# Designing a Binder for a Greasy Patch Ringed by Acids

The target is a Mth938-like domain-containing protein from an unclassified Kangiella. The surface to be covered is awkward because it mixes two chemistries. Bulky hydrophobic side chains want greasy partners, while nearby glutamates want hydrogen bonds or positive charge. A binder has to serve both without trading one away for the other.

Structures and binding outcomes alike are computed here; none of them has been measured in a laboratory.

Target sequence: MNSYDNSKIIINGVSYSEPIAINGEKIITNSAIPAIKDMSIKDLKSLGFSDYEVVLLGTGNTLEFPDWELVEEAQCLGTPLEIMNTGAACRTFAILAGEGRKVLAILQP

Starting binder sequence: MRVSLIDFIFEAKSEPKIYGNYIEVDGRRLYLHNVEELSKGKWVLEIYTSLDAEKVVEKTKKFLKERGINVKDVEIEYFEQ

In silico complex, binder last:
Amino acid sequence: MNSYDNSKIIINGVSYSEPIAINGEKIITNSAIPAIKDMSIKDLKSLGFSDYEVVLLGTGNTLEFPDWELVEEAQCLGTPLEIMNTGAACRTFAILAGEGRKVLAILQP
Amino acid sequence: MRVSLIDFIFEAKSEPKIYGNYIEVDGRRLYLHNVEELSKGKWVLEIYTSLDAEKVVEKTKKFLKERGINVKDVEIEYFEQ
Repeated sequence: MNSYDNSKIIINGVSYSEPIAINGEKIITNSAIPAIKDMSIKDLKSLGFSDYEVVLLGTGNTLEFPDWELVEEAQCLGTPLEIMNTGAACRTFAILAGEGRKVLAILQP
Repeated sequence: MRVSLIDFIFEAKSEPKIYGNYIEVDGRRLYLHNVEELSKGKWVLEIYTSLDAEKVVEKTKKFLKERGINVKDVEIEYFEQ
């Protein structure tokens, strides 16, 4: 069960206080995930974003928007980038992944 | 570019089931996820988008109506990014 509480992301009972990326199979932790304002298309590509139906960007306790050009670039490359608080991202991810859909969640604590 | 913040105000006894759903506007998917209860039984669905705001409003109202939800009010704010 994935959840978000007090700036901690909980995946299968393990608590994370740093940014993580997850898909339906595993936690993807092999590179630093930049702050929302510093995120670029290269960061999304390094996570293989175009292989997914949608990318959920959980921005922590409150909404924080990346440069909107990033959102447009991702959409033009065929995978929408959806911005939400991390709690909402966890809930949306659980539903999509539970239905067997290909979803990538990039979660800020 | 112009980005719209669109708030859909509605009444519901419990949290509507919107997560994992999307609307389509001009061939692009817009996933629905920002739903909060403002007060008991009063909810907002909030959308940030660079898509055509009038089309988003139309499609979102239709989506909600299909689930038994009648939108009471729509508020739109525009800003440049």

On the target, L63, F65 and W68 form much of the greasy part, with E53, E72 and E82 among the acids. The starting binder, a small protein, sets M1, V3, Y48, S50 and Q81 around the greasy part. Its R28, R29 and Y31 sit on a strand facing the acids, and Y19 reaches the target's R91, T92 and I95. This starting binder is the first parent sequence, and any candidate that scores above the parent replaces it.

## L30→H

The substitution is L30→H, on the strand that faces the acids. In the parent sequence, L30 only comes near the target's E82.

The change is predicted to be neutral, and the parent sequence stays. H30 sits at the same margin of E82, which fits the lack of effect.

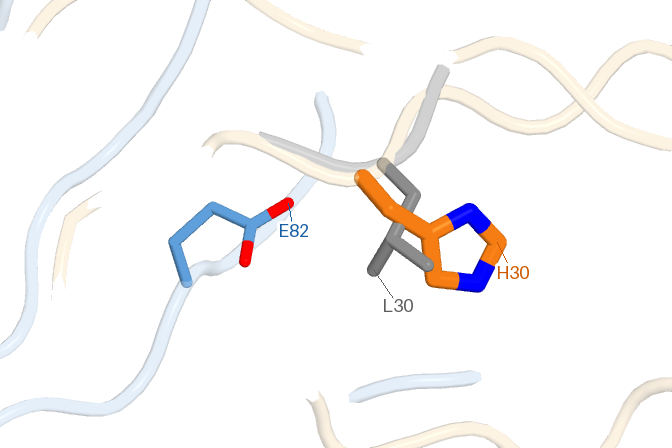
Close-up of L30→H, with the old binder side chain in gray, the new one in orange and the target's E82 in blue. Throughout, dashed lines are the polar contacts of just the one model drawn; the text counts only contacts that most of the models share.

## V3→I

Here V3→I changes a residue on the binder's first strand, where V3 rests against the target's W68.

The candidate scores above the parent and becomes the new parent sequence. I3 keeps the contact with W68, and the binder's H33 gains a hydrogen bond to E82. The likely reason is size: isoleucine is slightly larger than valine and equally greasy, so it can cover more of the tryptophan.

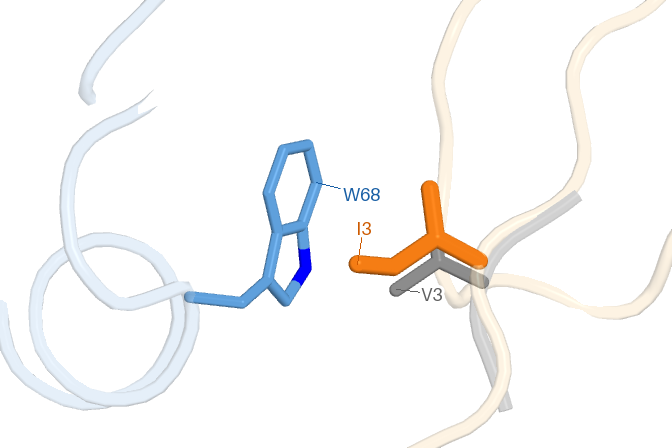
Close-up of V3→I beside the target's W68.

## S4→A, K17→P and L30→I

Three substitutions come together: S4→A, K17→P and L30→I. Neither S4 nor K17 has a lasting contact with the target, and L30 lies at the edge of E82.

The trio is predicted to be tolerated, with no real change, so the parent sequence stands. A4 and P17 remain out of contact, and I30 stays at the edge of E82. H33 loses its hydrogen bond to E82, apparently at little cost.

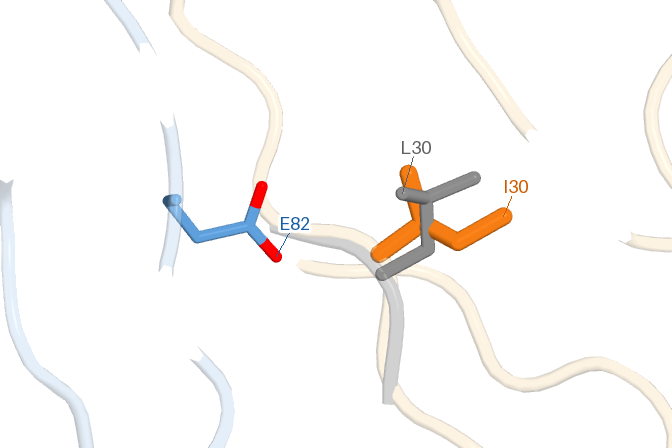
Close-up of L30→I near the target's E82.

## Y31→N, Y48→M and Q81→Y

This candidate combines Y31→N, Y48→M and Q81→Y. Y31 hydrogen-bonds to E53, touches V54, P80 and E82, and pairs with E82 through its own backbone. Y48 covers L63 and F65. The side chain of Q81 hydrogen-bonds to the backbone of P66 and W68.

The combination is predicted to be severely damaging, and the parent sequence is kept. The model offers no trustworthy placement for this binder, so the new contacts cannot be read, nor the blame divided.

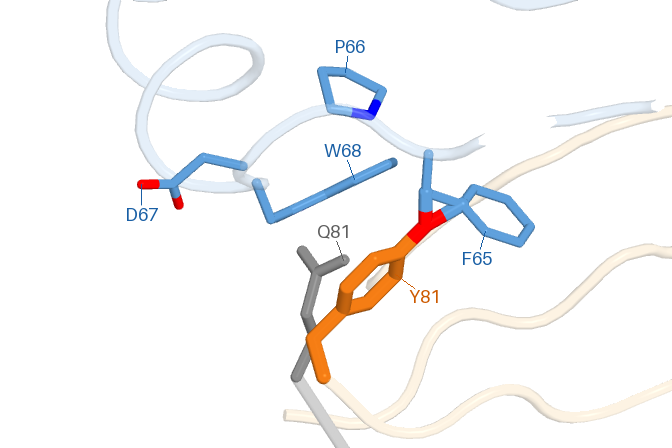
Close-up of Q81→Y with the target's F65, P66, D67 and W68.

## E46→Y

The single substitution E46→Y falls on the fifth strand, where E46 merely approaches the target's L63.

It makes a poorer predicted binder, and the parent sequence remains. Y46 does settle against L63, so the contacts don't explain the loss. An added contact is no guarantee of a better score.

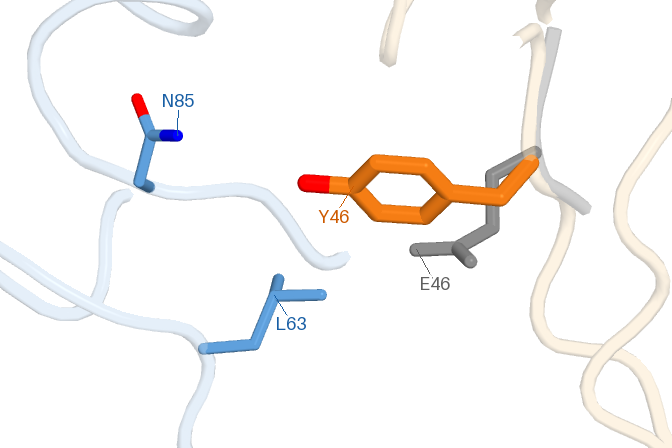
Close-up of E46→Y with the target's L63 and N85.

## R29→K, L30→I and Y31→L

Three neighbors on one strand change: R29→K, L30→I and Y31→L. R29 forms a salt bridge with E53, L30 skirts E82, and Y31 holds E53, V54, P80 and E82 as before.

The candidate is predicted to bind better and becomes the parent sequence. L31 keeps the backbone hydrogen bond to E82 but gives up E53, V54 and P80. K29 now pairs through its backbone with Q75, and the binder's Y22 gains a hydrogen bond to E53. Perhaps leucine, being smaller than tyrosine, leaves E53 free for Y22. The three changes can't be credited separately.

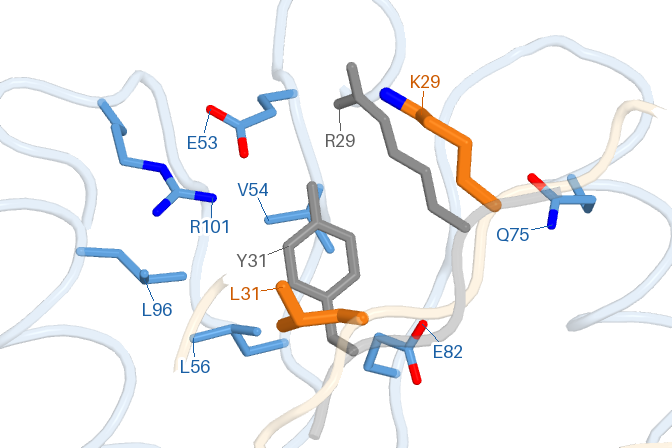
Close-up of Y31→L and R29→K among target residues including E53, V54, Q75 and E82.

## I3→R, H33→S and L45→M

The substitutions are I3→R, H33→S and L45→M. I3 lies on W68, H33 touches M84, and L45 has no lasting contact with the target.

This is a far poorer predicted binder, and the parent sequence holds. R3 leaves W68 and only nears F65, while S33 turns from M84 to T92. Placing a charged side chain where a greasy one met tryptophan is a plausible cause, though the other changes may share in it.

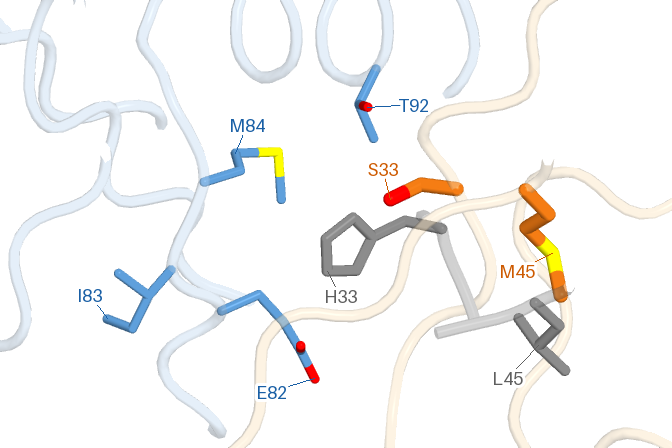
Close-up of H33→S and L45→M with the target's E82, I83, M84 and T92.

## Y22→L, R28→Q and S50→L

Y22→L, R28→Q and S50→L are made together. Y22 hydrogen-bonds to E53, R28 rests on Q75 and C76, and S50 hydrogen-bonds to W68 and E72.

The set is predicted to be strongly deleterious, so the parent sequence is unchanged. L22 still touches E53, Q28 still touches Q75 and L50 still touches W68, but the hydrogen bonds to E53, W68 and E72 are gone. Leucine's side chain cannot make them, which probably contributes.

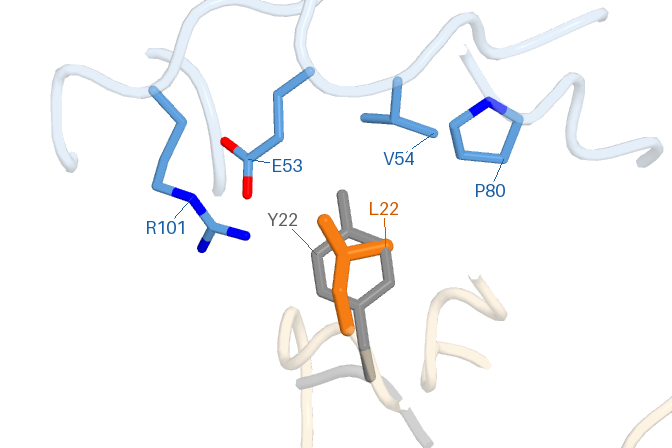
Close-up of Y22→L with the target's E53, V54, P80 and R101.

## Y22→F, K29→E and I30→F

This candidate carries Y22→F, K29→E and I30→F. Y22 hydrogen-bonds to E53, K29 pairs through its backbone with Q75, and I30 lies near E82.

It scores far below the parent, which stays in place. F22 shifts to V54 and R101, E29 loses the backbone bond to Q75, and F30 stays marginal. R28 gains a salt bridge with E72, but that does not rescue the design. Part of the trouble may be that E29 brings negative charge toward the target's E82.

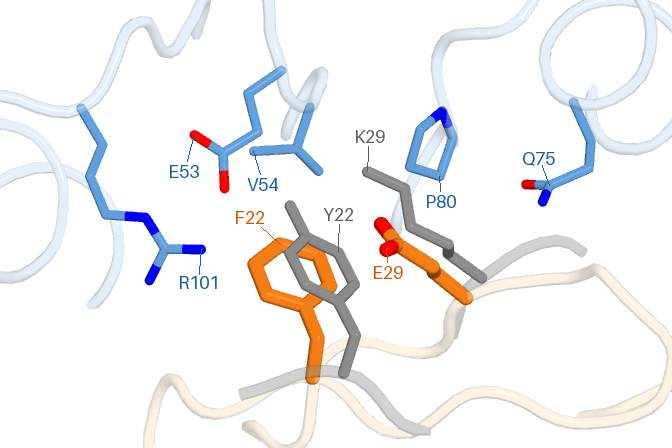
Close-up of Y22→F and K29→E with target residues including E53, Q75, P80 and R101.

## K29→Y, Y48→Q and S50→R

Now K29→Y, Y48→Q and S50→R are combined. K29 pairs through its backbone with Q75, Y48 covers L63 and F65, and S50 hydrogen-bonds to W68 and E72.

The result is predicted to bind much worse, and the parent sequence is retained. The whole binder moves on the target. Q48 keeps L63 but loses F65, R50 spreads over F65 and W68, and I3 slides from W68 to F65. Arginine is much larger than serine, so it may force the move, though this set doesn't isolate it.

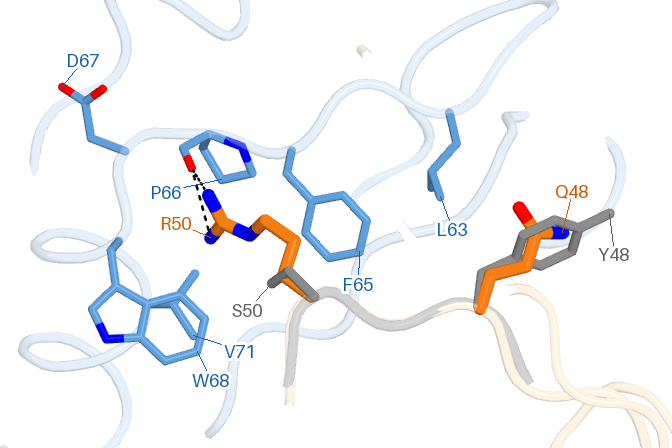
Close-up of S50→R and Y48→Q, with the old binder laid onto the new pose, near the target's F65, P66 and W68.

## Y19→H, K29→P and Q81→L

The substitutions are Y19→H, K29→P and Q81→L. Y19 hydrogen-bonds to T92 and touches I95, K29 pairs through its backbone with Q75, and the side chain of Q81 hydrogen-bonds to the backbone of P66 and W68.

Together they are predicted to be damaging, and the parent sequence stays. H19 and P29 preserve the listed contacts of their predecessors. L81 rests on F65 and W68 but has lost both hydrogen bonds, which leucine's side chain cannot form. That is the clearest suspect.

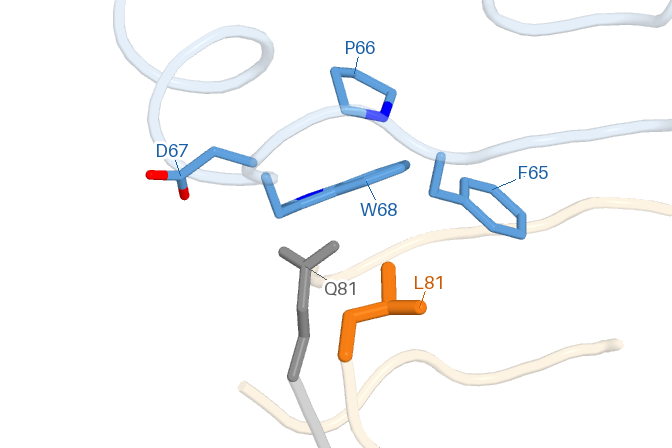
Close-up of Q81→L with the target's F65, P66, D67 and W68.

## Y22→A, L31→Y and S50→D

Here Y22→A and S50→D accompany L31→Y, which restores the starting tyrosine. Y22 hydrogen-bonds to E53, L31 pairs through its backbone with E82, and S50 hydrogen-bonds to W68 and E72.

This is a far poorer predicted binder, so the parent sequence carries on. No reliable placement emerges, and the new contacts are unknown. One possible factor is repulsion between D50 and the target's E72, since both are negatively charged.

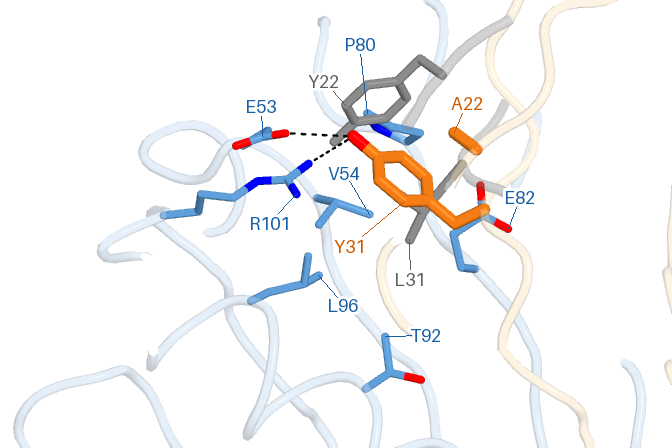
Close-up of L31→Y and Y22→A with target residues including E53, V54, P80 and E82.

## S4→A, F63→I and D73→E

S4→A, F63→I and D73→E form the next set. None of the three old residues has a lasting contact with the target.

The candidate scores above the parent and replaces it. The new residues don't touch the target either; the one contact gained is K29 against P80. The contacts therefore don't explain the improvement, and no single substitution can claim it.

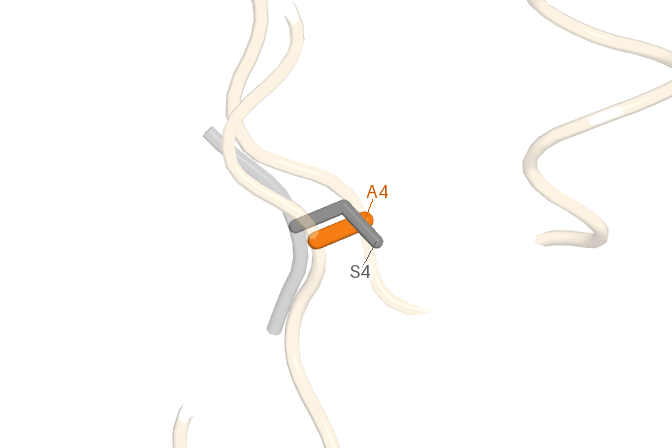
Close-up of S4→A, with no target residue near enough to draw.

## I30→T, L31→I and H33→M

This candidate joins I30→T, L31→I and H33→M. I30 lies near Q75 and E82, L31 touches E82 and pairs with it through its backbone, and H33 rests on M84.

The trio is predicted to be highly deleterious, and the parent sequence remains. Yet I31 keeps E82 and adds V54, while M33 reaches L56, E82, M84 and T92. Y19 loses its hydrogen bond to T92, but the contacts as a whole don't account for so large a drop.

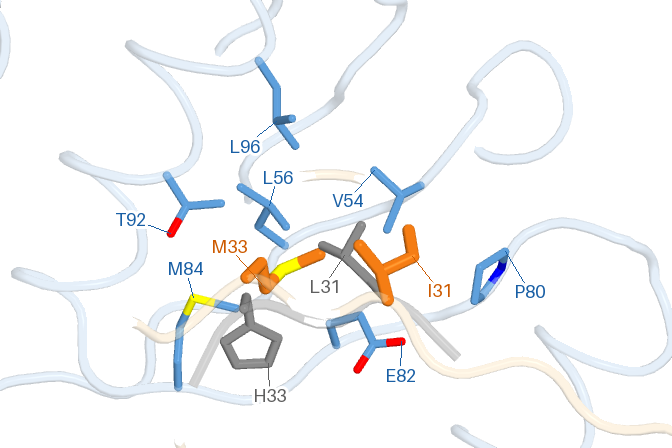
Close-up of L31→I and H33→M with target residues including V54, L56, E82 and M84.

## I3→H, I30→L and L31→M

The changes are I3→H, I30→L and L31→M. I3 lies on W68, I30 is near Q75 and E82, and L31 is paired with E82.

The candidate is predicted to bind much worse, leaving the parent sequence in place. H3 touches both F65 and W68, and M31 adds V54 and L96 while keeping E82. Y19 again loses its hydrogen bond to T92. Histidine is more polar than isoleucine, which may suit W68 less well, but the contacts don't settle the matter.

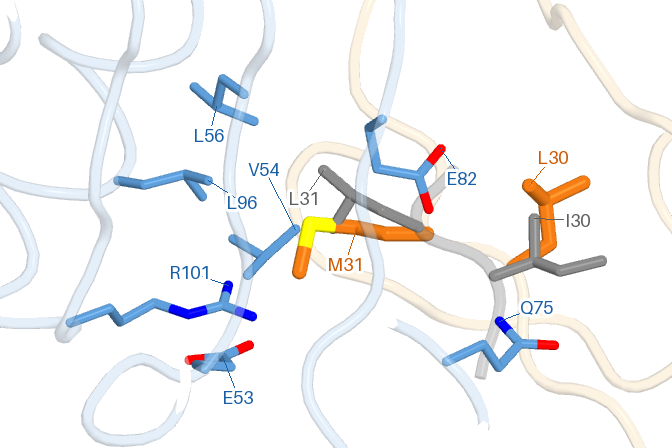
Close-up of L31→M and I30→L with target residues including V54, Q75, E82 and L96.

## K29→R, L31→Y and L51→M

K29→R, L31→Y and L51→M come together. K29 pairs through its backbone with Q75 and touches P80, L31 is paired with E82, and L51 approaches Q75.

This scores far below the parent, which is kept. The binder shifts on the target: R29 is left near G98, Y31 has no lasting contact, M51 meets E99, and Y22 loses E53. The bulk of tyrosine at position 31 may be hard to fit in this version of the binder.

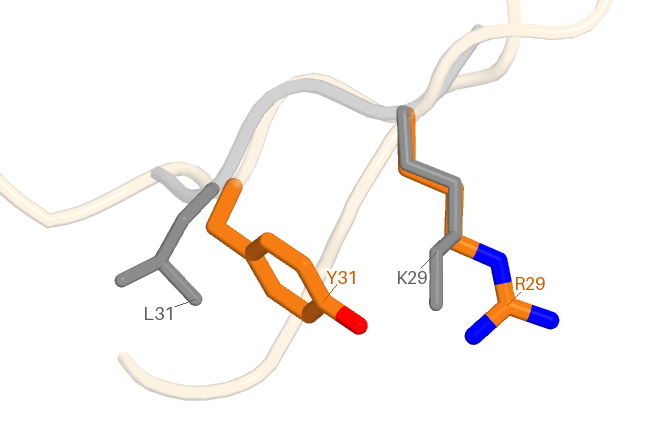
Close-up of L31→Y and K29→R, with the old binder laid onto the new pose and no target residue near enough to draw.

## F79→V

F79→V stands alone. F79, on the binder's last strand, lies against the target's F65.

The substitution is predicted to be severely damaging, and the parent sequence stays. V79 has no lasting contact with the target. Valine is smaller and lacks an aromatic ring, so it probably cannot replace phenylalanine against F65.

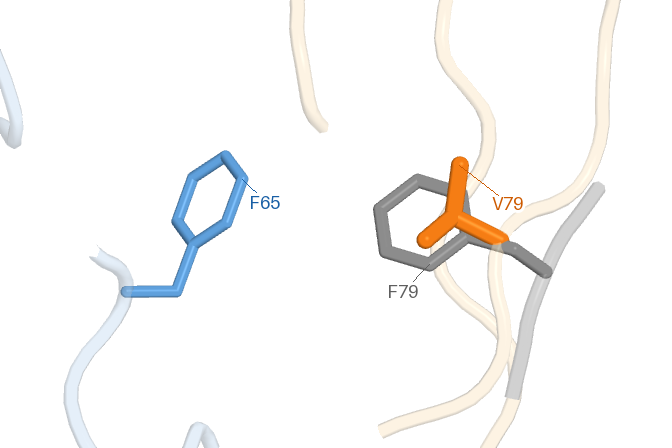
Close-up of F79→V with the target's F65.

## L31→Y, T49→N and L51→F

L31→Y is joined by T49→N and L51→F. L31 is paired with E82, T49 lies near W68, and L51 approaches Q75.

The candidate is a far poorer predicted binder, and the parent sequence is retained. Y31 recovers E53, V54 and P80 and keeps E82, but the binder shifts and Y22 loses its hydrogen bond to E53. Tyrosine's larger side chain may be claiming space that Y22 had used.

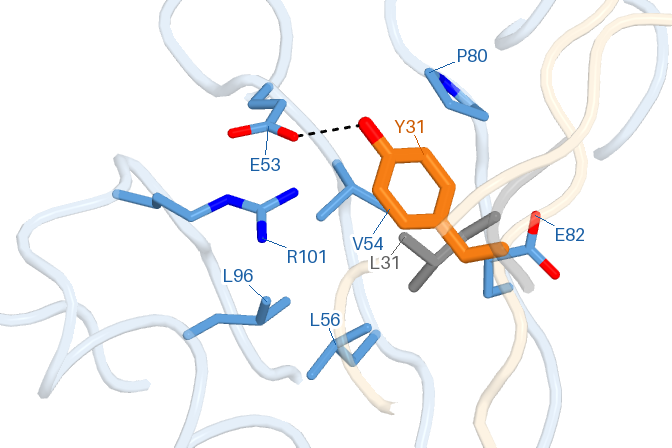
Close-up of L31→Y with target residues including E53, V54, P80 and E82.

## The best design

The overall best is the candidate that introduced S4→A, F63→I and D73→E, on top of V3→I, R29→K, L30→I and Y31→L. It is predicted to bind far better than the starting sequence.

Final binder sequence: MRIALIDFIFEAKSEPKIYGNYIEVDGRKILLHNVEELSKGKWVLEIYTSLDAEKVVEKTKKILKERGINVKEVEIEYFEQ

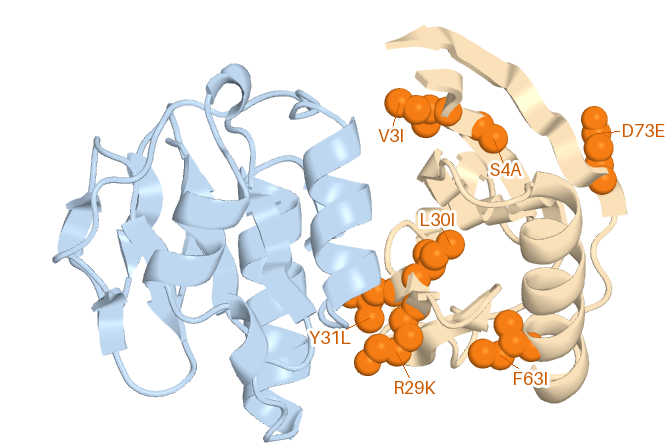
The whole final complex, with the target in pale blue, the binder in pale orange and the side chains that differ from the start as orange spheres.

## What this target wants from a binder

The predictions favor greasy side chains against the target's F65 and W68. The firmest evidence comes from substitutions made alone: isoleucine improves on valine at position 3, and phenylalanine far outscores valine at 79. Charged or polar replacements at position 3 appear only in losing sets. Y48, which covers L63 and F65, also looks worth keeping, though its replacements were never tested alone.

Around that patch, the predictions favor small or polar side chains that form hydrogen bonds. S50 serves W68 and E72, and every set that replaces it with leucine, arginine or aspartate loses heavily. Q81 holds the backbone of P66 and W68, and both sets that change it lose.

Facing the acids, Y22 appears to be the preferred partner for E53, with L31 beside it paired to E82. Tyrosine, isoleucine and methionine at position 31 all fare badly in the later parent sequence, always in company. Lysine at 29 belongs to the best design, while glutamate there risks repulsion. Position 30 matters less: histidine is neutral alone.

What to avoid is judging by contacts alone. E46→Y gains one and scores worse, several losing sets gain the salt bridge between R28 and E72, and one winning set changes only residues that never touch the target.